# Reading a nanobody interface on an HxlR-family regulator

Target, an HxlR-family transcriptional regulator from Bacteroidales: MENQCDKKAFYFQDRVYNCSLNLAIELIGGKWKPMMIYHLKDGALRSSDLQRAMGDISNKMFTQAARELERSNLIERIIYPVIPPKVEYKLTQLGESALPIVLHLADWGAMVSEEHPGNS

Starting nanobody: QVQLQESGGGSVQPGGSLTLSCAASGYDDSTVANGWFRQAPGKENEGVAAITIFRHTATYADSVKGRFTISRDNAKDTVYLRMNSLKPEDTAIYYCASIDENEDVNKLYAYWGQGTQVTVSS

Predicted complex (target, then binder):
């Protein structure tokens, strides 16, 4: 069976993908993962500050997005040995490589909004 | 439920070295890091070091940076604290900890073992 995307297999963390776009979407797709990457563009943030910057995200969705990005090696969790323990997040080198893509998504959204404003 | 057993404590002269070990069992997805905490006589508990399970990202209290090293062997579920250049101020009961999260990654909980005594005699 032939891959319809690039006619070769793509591998990441012991997973195989038939298309590099499927890999990219799994890594940074969805509503909240690109938002998390975006809000870490200027460096590490305390987890509560990051969640607040992301707006109306629920604790459950924030936790899920953070865990998925960490398992995909796009963000790094930094845990400080204080009482109670504190956590910060920062982009890894791989996460930083995804940032231009996320910024392009934001630019495209701005273009769409300007051309289809519909606002009152 | 995580069970934590510390070992490797003892007495050492200033400038000496010790390595503490912590055997953990019952690890699950709620545990995100391990740590070492300590309580010196007459003092409040303080954190010493933490290491994340997935990426092994280590952090340290300022008082031990450059002297202590935390590491983890994921295959054995064992956490280590290598302590070099020990000082009398390092005398304390050292506790291994599991650092857990529940539904809120902003709120972490530390669960401590029984502790092991480290004494640095002056």
């Amino acid at each position: 069976m032939e891959n319809q995307c690039d006619k070769k297999a793509f591998y990441f963390q012991d997973r195989v993908y038939n298309c590099s776009l499927n890999l990219a979407i799994e890594l940074i797709g969805g509503k909240w993962k690109p938002m998390m990457i975006y809000h870490l563009k200027d460096g590490a943030l305390r987890s509560s500050d990051l969640q607040r910057a992301m707006g109306d995200i629920s604790n459950k969705m924030f936790t899920q997005a953070a865990r998925e990005l960490e398992r995909s090696n796009l963000i790094e969790r930094i845990i400080y040995p204080v009482i109670p323990p504190k956590v910060e997040y920062k982009l890894t080198q791989l996460g930083e490589s995804a940032l231009p893509i996320v910024l392009h998504l934001a630019d495209w959204g701005a273009m769409v909004s300007e051309e289809h404003p519909g606002n009152s | 439920q995580v069970q934590l057993q510390e070992s490797g404590g003892g007495s050492v002269q200033p400038g000496g070295s010790l390595t503490l070990s912590c055997a953990a069992s019952g690890y699950d997805d709620s545990t995100v890091a391990n740590g070492w905490f300590r309580q010196a006589p007459g003092k409040e508990n303080e954190g010493v070091a933490a290491i994340t399970i997935f990426r092994h990202t280590a952090t340290y209290a300022d008082s031990v940076k450059g002297r202590f090293t935390i590491s983890r062997d994921n295959a054995k579920d064992t956490v280590y604290l290598r302590m070099n250049s020990l000082k009398p101020e390092d005398t304390a009961i050292y506790y291994c900890a599991s650092i857990d999260e529940n539904e809120d990654v902003n709120k972490l909980y530390a669960y401590w073992g029984q502790g092991t005594q480290v004494t640095v005699s002056s």

The site combines a hydrophobic stretch of strand and loop (target Ile79, Pro81, Ile83, Pro85 and Val87) with a charged patch (target Arg67, Glu70, Arg71, Glu76 and Arg77). The nanobody's CDR1 and CDR2 loops sit around target Ile79, while CDR3 reaches across to the helices bearing target Ser47 and Phe62.

All structures and effects described here are computed, and none has been confirmed by experiment. Numbering is sequential along each chain and follows no antibody scheme. Residues belong to the binder unless marked as the target's. Each mutant is made from, and compared with, the parent sequence, meaning the best design so far.

## CDR2 and the target strand

What does Thr52Ile do in CDR2?

Prediction: Predicted binding is reduced, and the swap is dropped. Isoleucine rests against target Ile79 as threonine does, but Ala50 loses that residue and Phe54 leaves target Glu70 and Arg71. The extra bulk may displace its neighbours.

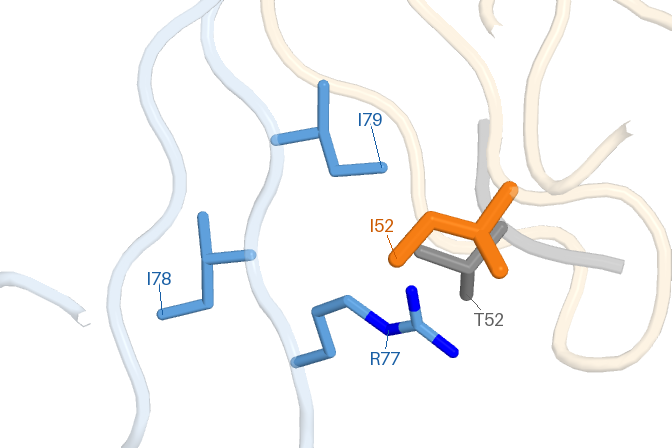
Thr52Ile is shown with the old side chain in gray, the new one in orange and target Arg77, Ile78 and Ile79 in blue. The close-ups each come from a single predicted structure, whose polar contacts are dashed; the text follows the consensus of the predictions, so the two can differ.

How does Phe54Met fare?

Prediction: Predicted affinity increases, and this mutant becomes the parent sequence. Phenylalanine lies against target Glu70 and Arg71, whereas methionine keeps only the glutamate. A flexible chain may fit this helix surface more easily, but the contacts alone do not explain the gain.

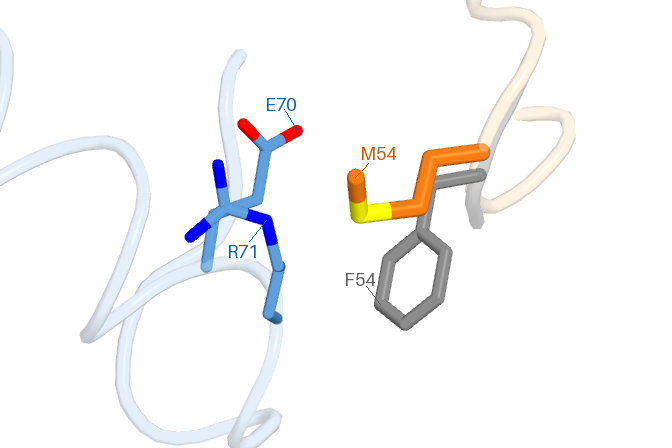
Phe54Met is shown beside target Glu70 and Arg71.

What follows from Thr59Arg + Asp104Gly + Leu108Met?

Prediction: The predicted effect is negative, so the parent sequence stands. Arg59 touches target Ile78 but lacks threonine's hydrogen bond to the backbone of target Ile79. Met108 keeps target Pro85 and Val87 while losing target Ile79. Gly104 gives up only glancing contacts, yet it may loosen CDR3, where Val105 leaves target Phe62 and Thr63.

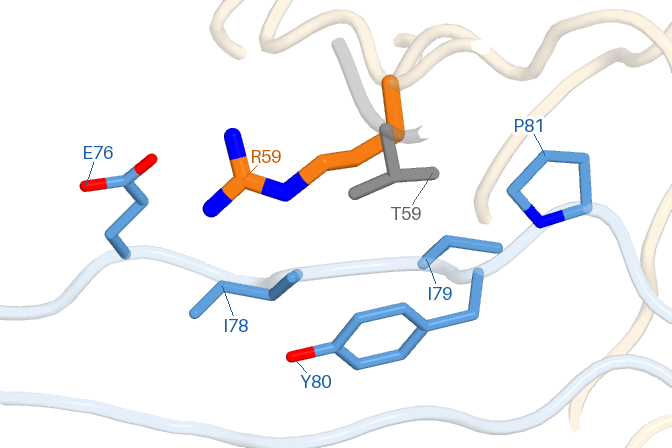
Thr59Arg appears with target Glu76, Ile78, Ile79 and Tyr80.

What is the effect of Arg55Ile + Thr59Asp + Asn106Ser?

Prediction: Predicted binding is much weaker. Ile55 rests on target Glu70 but cannot reproduce arginine's hydrogen bonds to that residue's backbone and to target Asn73. Asp59 trades the bond to target Ile79 for contact with target Pro81, and Ser106 loses asparagine's bonds to target Ser47, Ser48 and Gln51. The nanobody shifts, plausibly because both loops lose polar anchors.

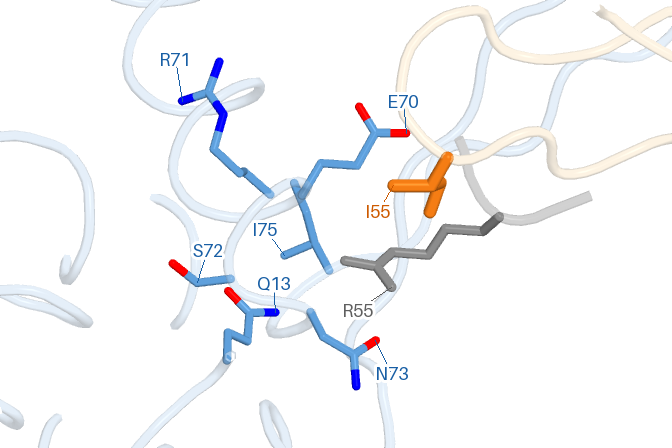
Arg55Ile is drawn near target Glu70, Arg71 and Asn73.

What happens with Thr52Lys + Arg55Leu + Thr59Ser?

Prediction: Predicted affinity decreases sharply. Lys52 forms a salt bridge with target Glu70, and Ser59 preserves the bond to the backbone of target Ile79. However, Leu55 makes no lasting contact, Met54 leaves target Glu70 and Ala50 leaves target Ile79. A new ion pair apparently cannot repay the losses around it.

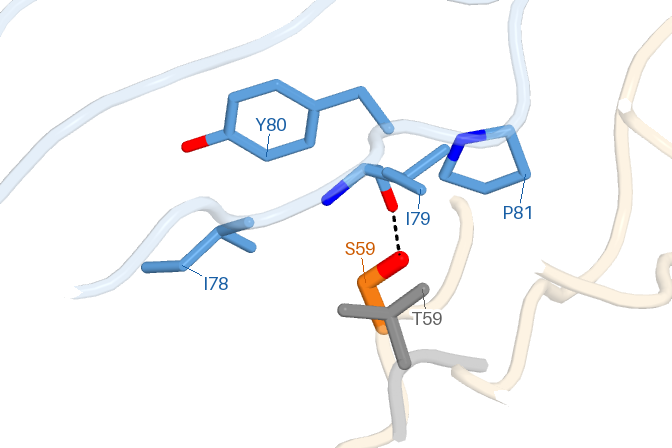
Thr59Ser is shown along target Ile78, Ile79, Tyr80 and Pro81.

## CDR3 and the centre of the interface

How does Asn102Ser + Glu103Asn + Ala110Val compare?

Prediction: Predicted binding is improved, and all three swaps enter the parent sequence. Position 102 loses its backbone hydrogen bond to target Arg67, while Asp29 gains one there. The backbone bond from position 103 moves from target Thr63 to target Asn59. Val110 offers target Pro85 more hydrophobic surface than alanine, which may help, though no single swap can be credited.

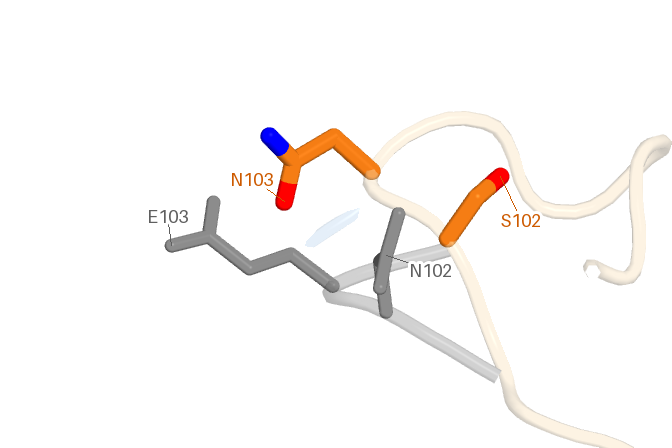
Glu103Asn and Asn102Ser are shown with no target residue near enough to draw.

What does Ser30Asn + Ala33Leu + Asp104Phe do?

Prediction: The predicted effect is strongly negative, and no reliable binding arrangement emerges. The original residues only graze target Arg67, Ile79 and Asn59, respectively. All three replacements are larger, so crowding is possible: a light contact need not mean spare room.

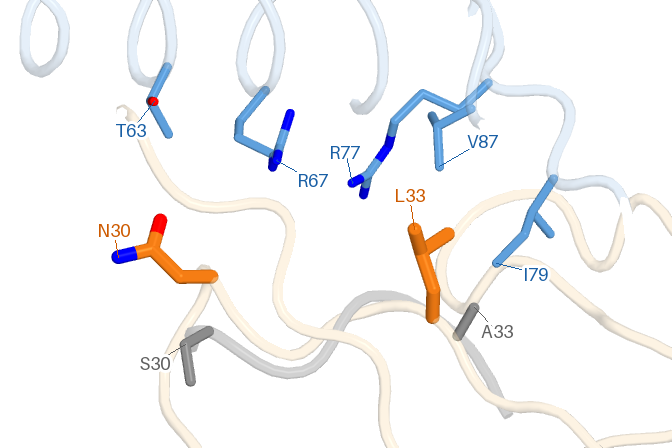
Ala33Leu and Ser30Asn appear with target Arg67, Arg77 and Ile79.

What about Ala33Ile + Thr57Ile + Leu108Tyr?

Prediction: Predicted binding is greatly reduced. Ile33 makes fuller contact with target Ile79, but Thr52 and Thr59 stop packing there. Ile57 lacks the hydroxyl that bonds to target Glu76, and Tyr108 keeps target Val87 while losing target Pro85. Any of these changes could contribute.

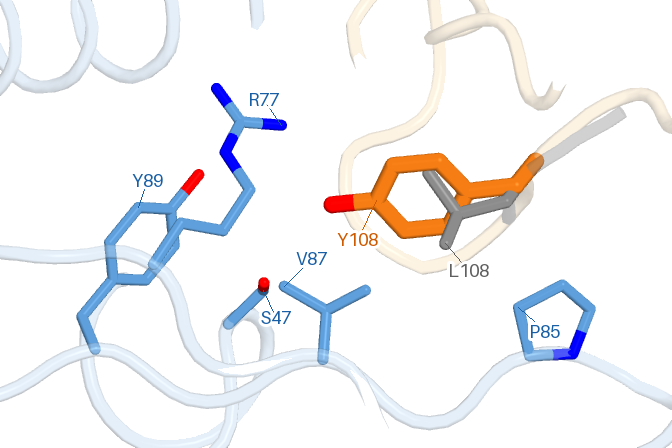
Leu108Tyr is drawn among target Ser47, Arg77, Pro85, Val87 and Tyr89.

What results from Ala33Gly + Ala50Lys + Asn103Thr?

Prediction: Predicted affinity decreases steeply, and the nanobody cannot be placed with confidence. In the parent sequence, both alanines lie by target Ile79, and Asn103 bonds to target Asn59 through its backbone. A long, charged lysine probably suits the hydrophobic centre poorly, although that swap is not tested alone.

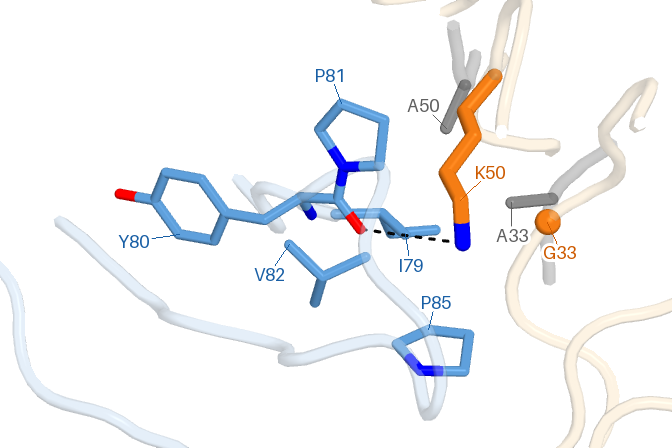
Ala50Lys and Ala33Gly are shown with target Ile79, Tyr80, Pro81 and Pro85.

How does Ser30Gln + Thr52Phe + Glu101Arg fare?

Prediction: Predicted binding is far weaker, with no dependable model of the complex. Glu101 forms salt bridges with target Arg67 and Arg77, so arginine would be expected to turn attraction into repulsion. Phe52 may also crowd target Arg77 and Ile79, where threonine fits. Ser30 has only a marginal contact to lose.

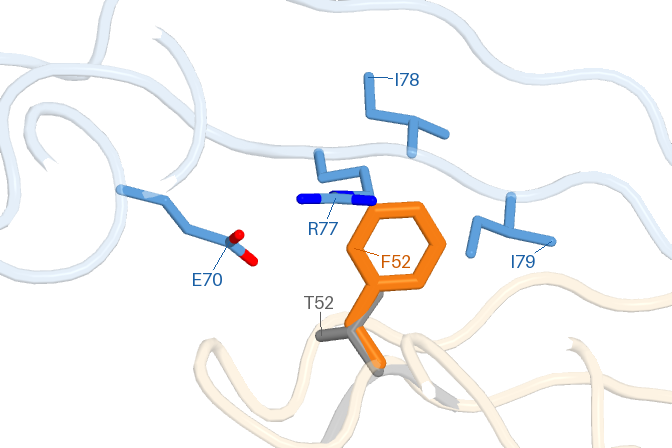
Thr52Phe is laid onto the parent's pose beside target Glu70, Arg77, Ile78 and Ile79.

## The target's helices and proline-rich loop

What is the effect of Val32Ile + Met54Tyr + Tyr109Ile?

Prediction: Predicted binding is stronger, and this mutant becomes the parent sequence. Ile32 keeps target Arg77 and also reaches target Ile79. Tyr54 covers target Glu70 and Arg71, as methionine does in the parent, and adds a hydrogen bond to the arginine, which also gains a salt bridge from Asp29. Position 109 has no stable target contact before or after, so the other swaps seem likelier contributors.

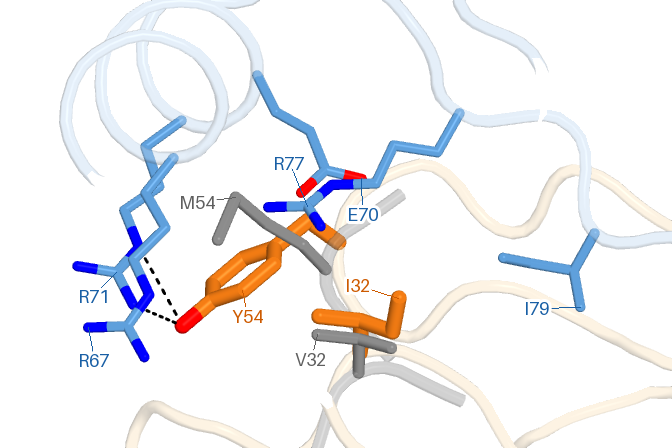
Met54Tyr and Val32Ile appear with target Glu70, Arg71, Arg77 and Ile79.

What follows from Tyr54Ser + Thr59Ala + Val105Arg?

Prediction: The predicted effect is large and negative. Ser54 no longer reaches target Glu70 or Arg71, Asp29 loses its salt bridge, and Ala59 has no hydroxyl for the backbone of target Ile79. Arg105 hydrogen-bonds to target Gln51 and Asn59, but lacks valine's backbone bond to target Ser47. The losses appear to outweigh the gains.

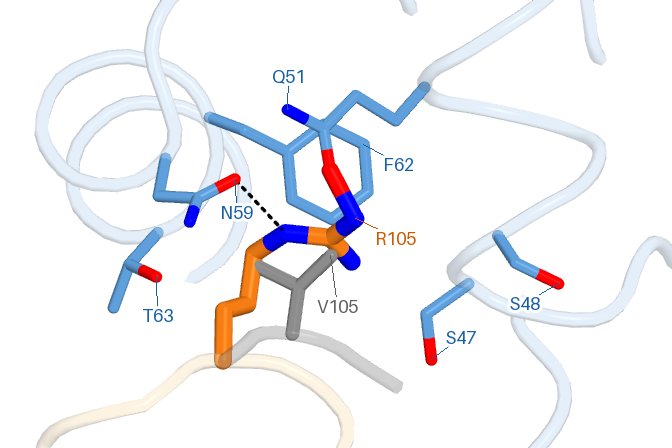
Val105Arg is drawn near target Ser47, Gln51, Asn59 and Phe62.

What happens with Arg55Glu + Thr59Gly + Asn106Ser?

Prediction: Predicted affinity decreases greatly, and the binding arrangement becomes uncertain. Glu55 would put a negative charge where arginine pairs with target Glu76. The other swaps replace side chains that bond to the backbones of target Ile79 and Ser48, so several anchors may fail together.

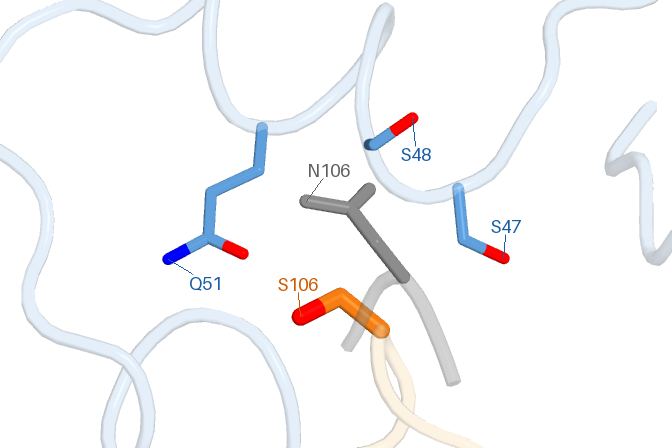
Asn106Ser is shown beside target Ser47, Ser48 and Gln51.

How does Val105Leu + Asn106Ser + Leu108Gly compare?

Prediction: Predicted binding is much reduced. Ser106 gains hydrogen bonds to target Arg46 and Val87, and Gly108 bonds to the backbone of target Pro85. Yet glycine removes leucine's packing against target Pro85 and Val87, Leu105 loses target Gln51, and the Asp29 salt bridge disappears. Extra hydrogen bonds may be a poor substitute for hydrophobic contact here.

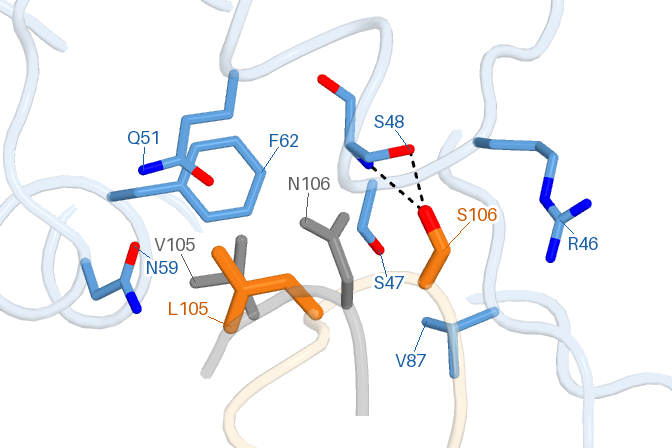
Val105Leu and Asn106Ser appear with target Arg46, Ser47, Ser48, Phe62 and Val87.

What does Ser30Gln + Thr57Ile + Val110Tyr do?

Prediction: Predicted binding is much weaker. Tyr110 stays on target Pro85 and bonds to the backbone of target Val82, while Ile57 touches target Glu76 without threonine's hydrogen bond. Gln30 still only brushes target Arg67, but Asp29 loses its links to target Arg67 and Arg71. Gains at one edge may come at the other's expense.

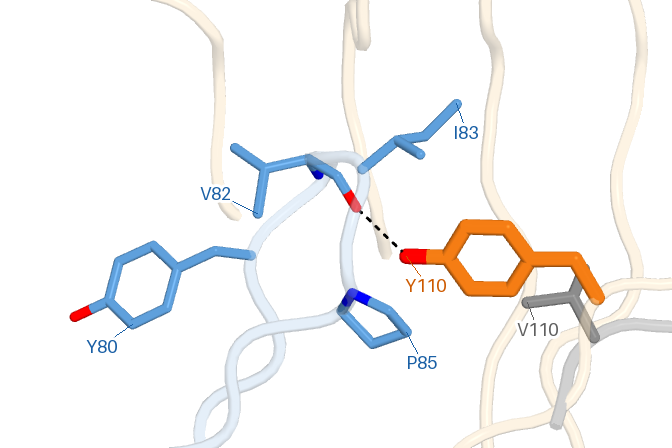
Val110Tyr is drawn with target Tyr80, Val82, Ile83 and Pro85.

What results from Tyr54Asp?

Prediction: Predicted affinity decreases sharply, leaving the parent sequence in place. Aspartate gives up tyrosine's packing and hydrogen bond and sits close to the like charge of target Glu70. Asp29 also loses target Arg67 and Arg71, and Ile32 loses target Ile79. This swap alone causes the drop, probably through both repulsion and lost contact.

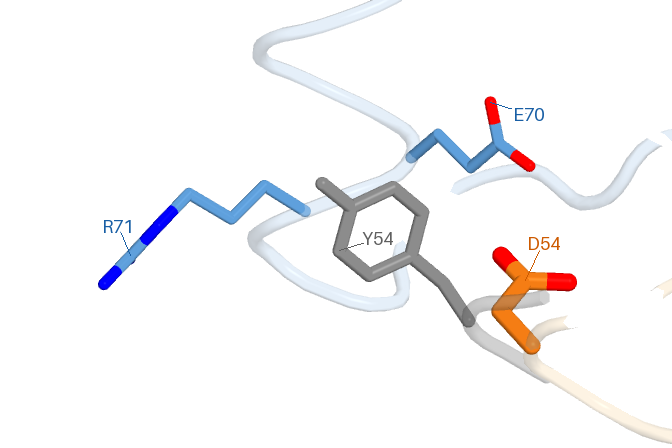
Tyr54Asp is shown beside target Glu70 and Arg71.

## The whole interface

The best design carries Val32Ile + Phe54Tyr + Asn102Ser + Glu103Asn + Tyr109Ile + Ala110Val. Its predicted binding is far stronger than the starting nanobody's, and its interface is modelled with confidence.

Its sequence: QVQLQESGGGSVQPGGSLTLSCAASGYDDSTIANGWFRQAPGKENEGVAAITIYRHTATYADSVKGRFTISRDNAKDTVYLRMNSLKPEDTAIYYCASIDESNDVNKLIVYWGQGTQVTVSS

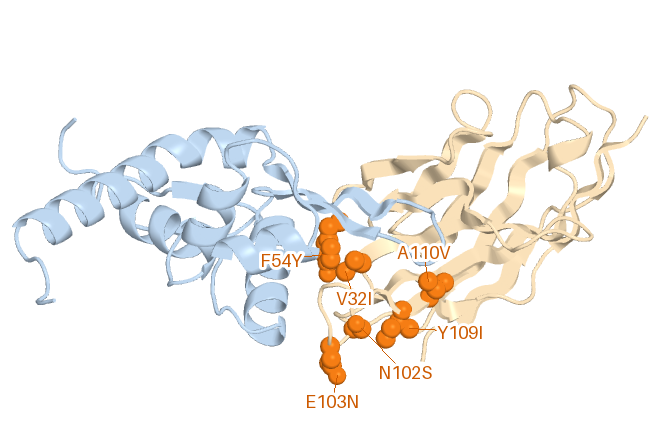
The final complex shows the target in pale blue and the binder in pale orange, with side chains that differ from the start as orange spheres.

The predictions favor small or aliphatic side chains over the hydrophobic centre: Ile32, Ala33, Ala50 and Ile99 around target Ile79, with Leu108 and Val110 on target Pro85. Nearby, they favor a compact Thr52 and retain Val105 against target Phe62.

Around that centre, they favor matched polar partners. Glu101 pairs with target Arg67 and Arg77, Asp29 with target Arg71, and Arg55 with target Glu76 and Asn73. Thr57 bonds to target Glu76, while Thr59 and Asn106 bond to the target's backbone. Position 54 suits a sizeable, uncharged side chain, with tyrosine supplying both packing and a hydrogen bond.

The predictions disfavor aspartate at 54 and added bulk at 52. Less certainly, because the swaps come in groups, they also disfavor charge reversal at 55 or 101, large residues at 33 or 50, removing the hydroxyl at 57 or 59, and replacing Asn106 or Leu108.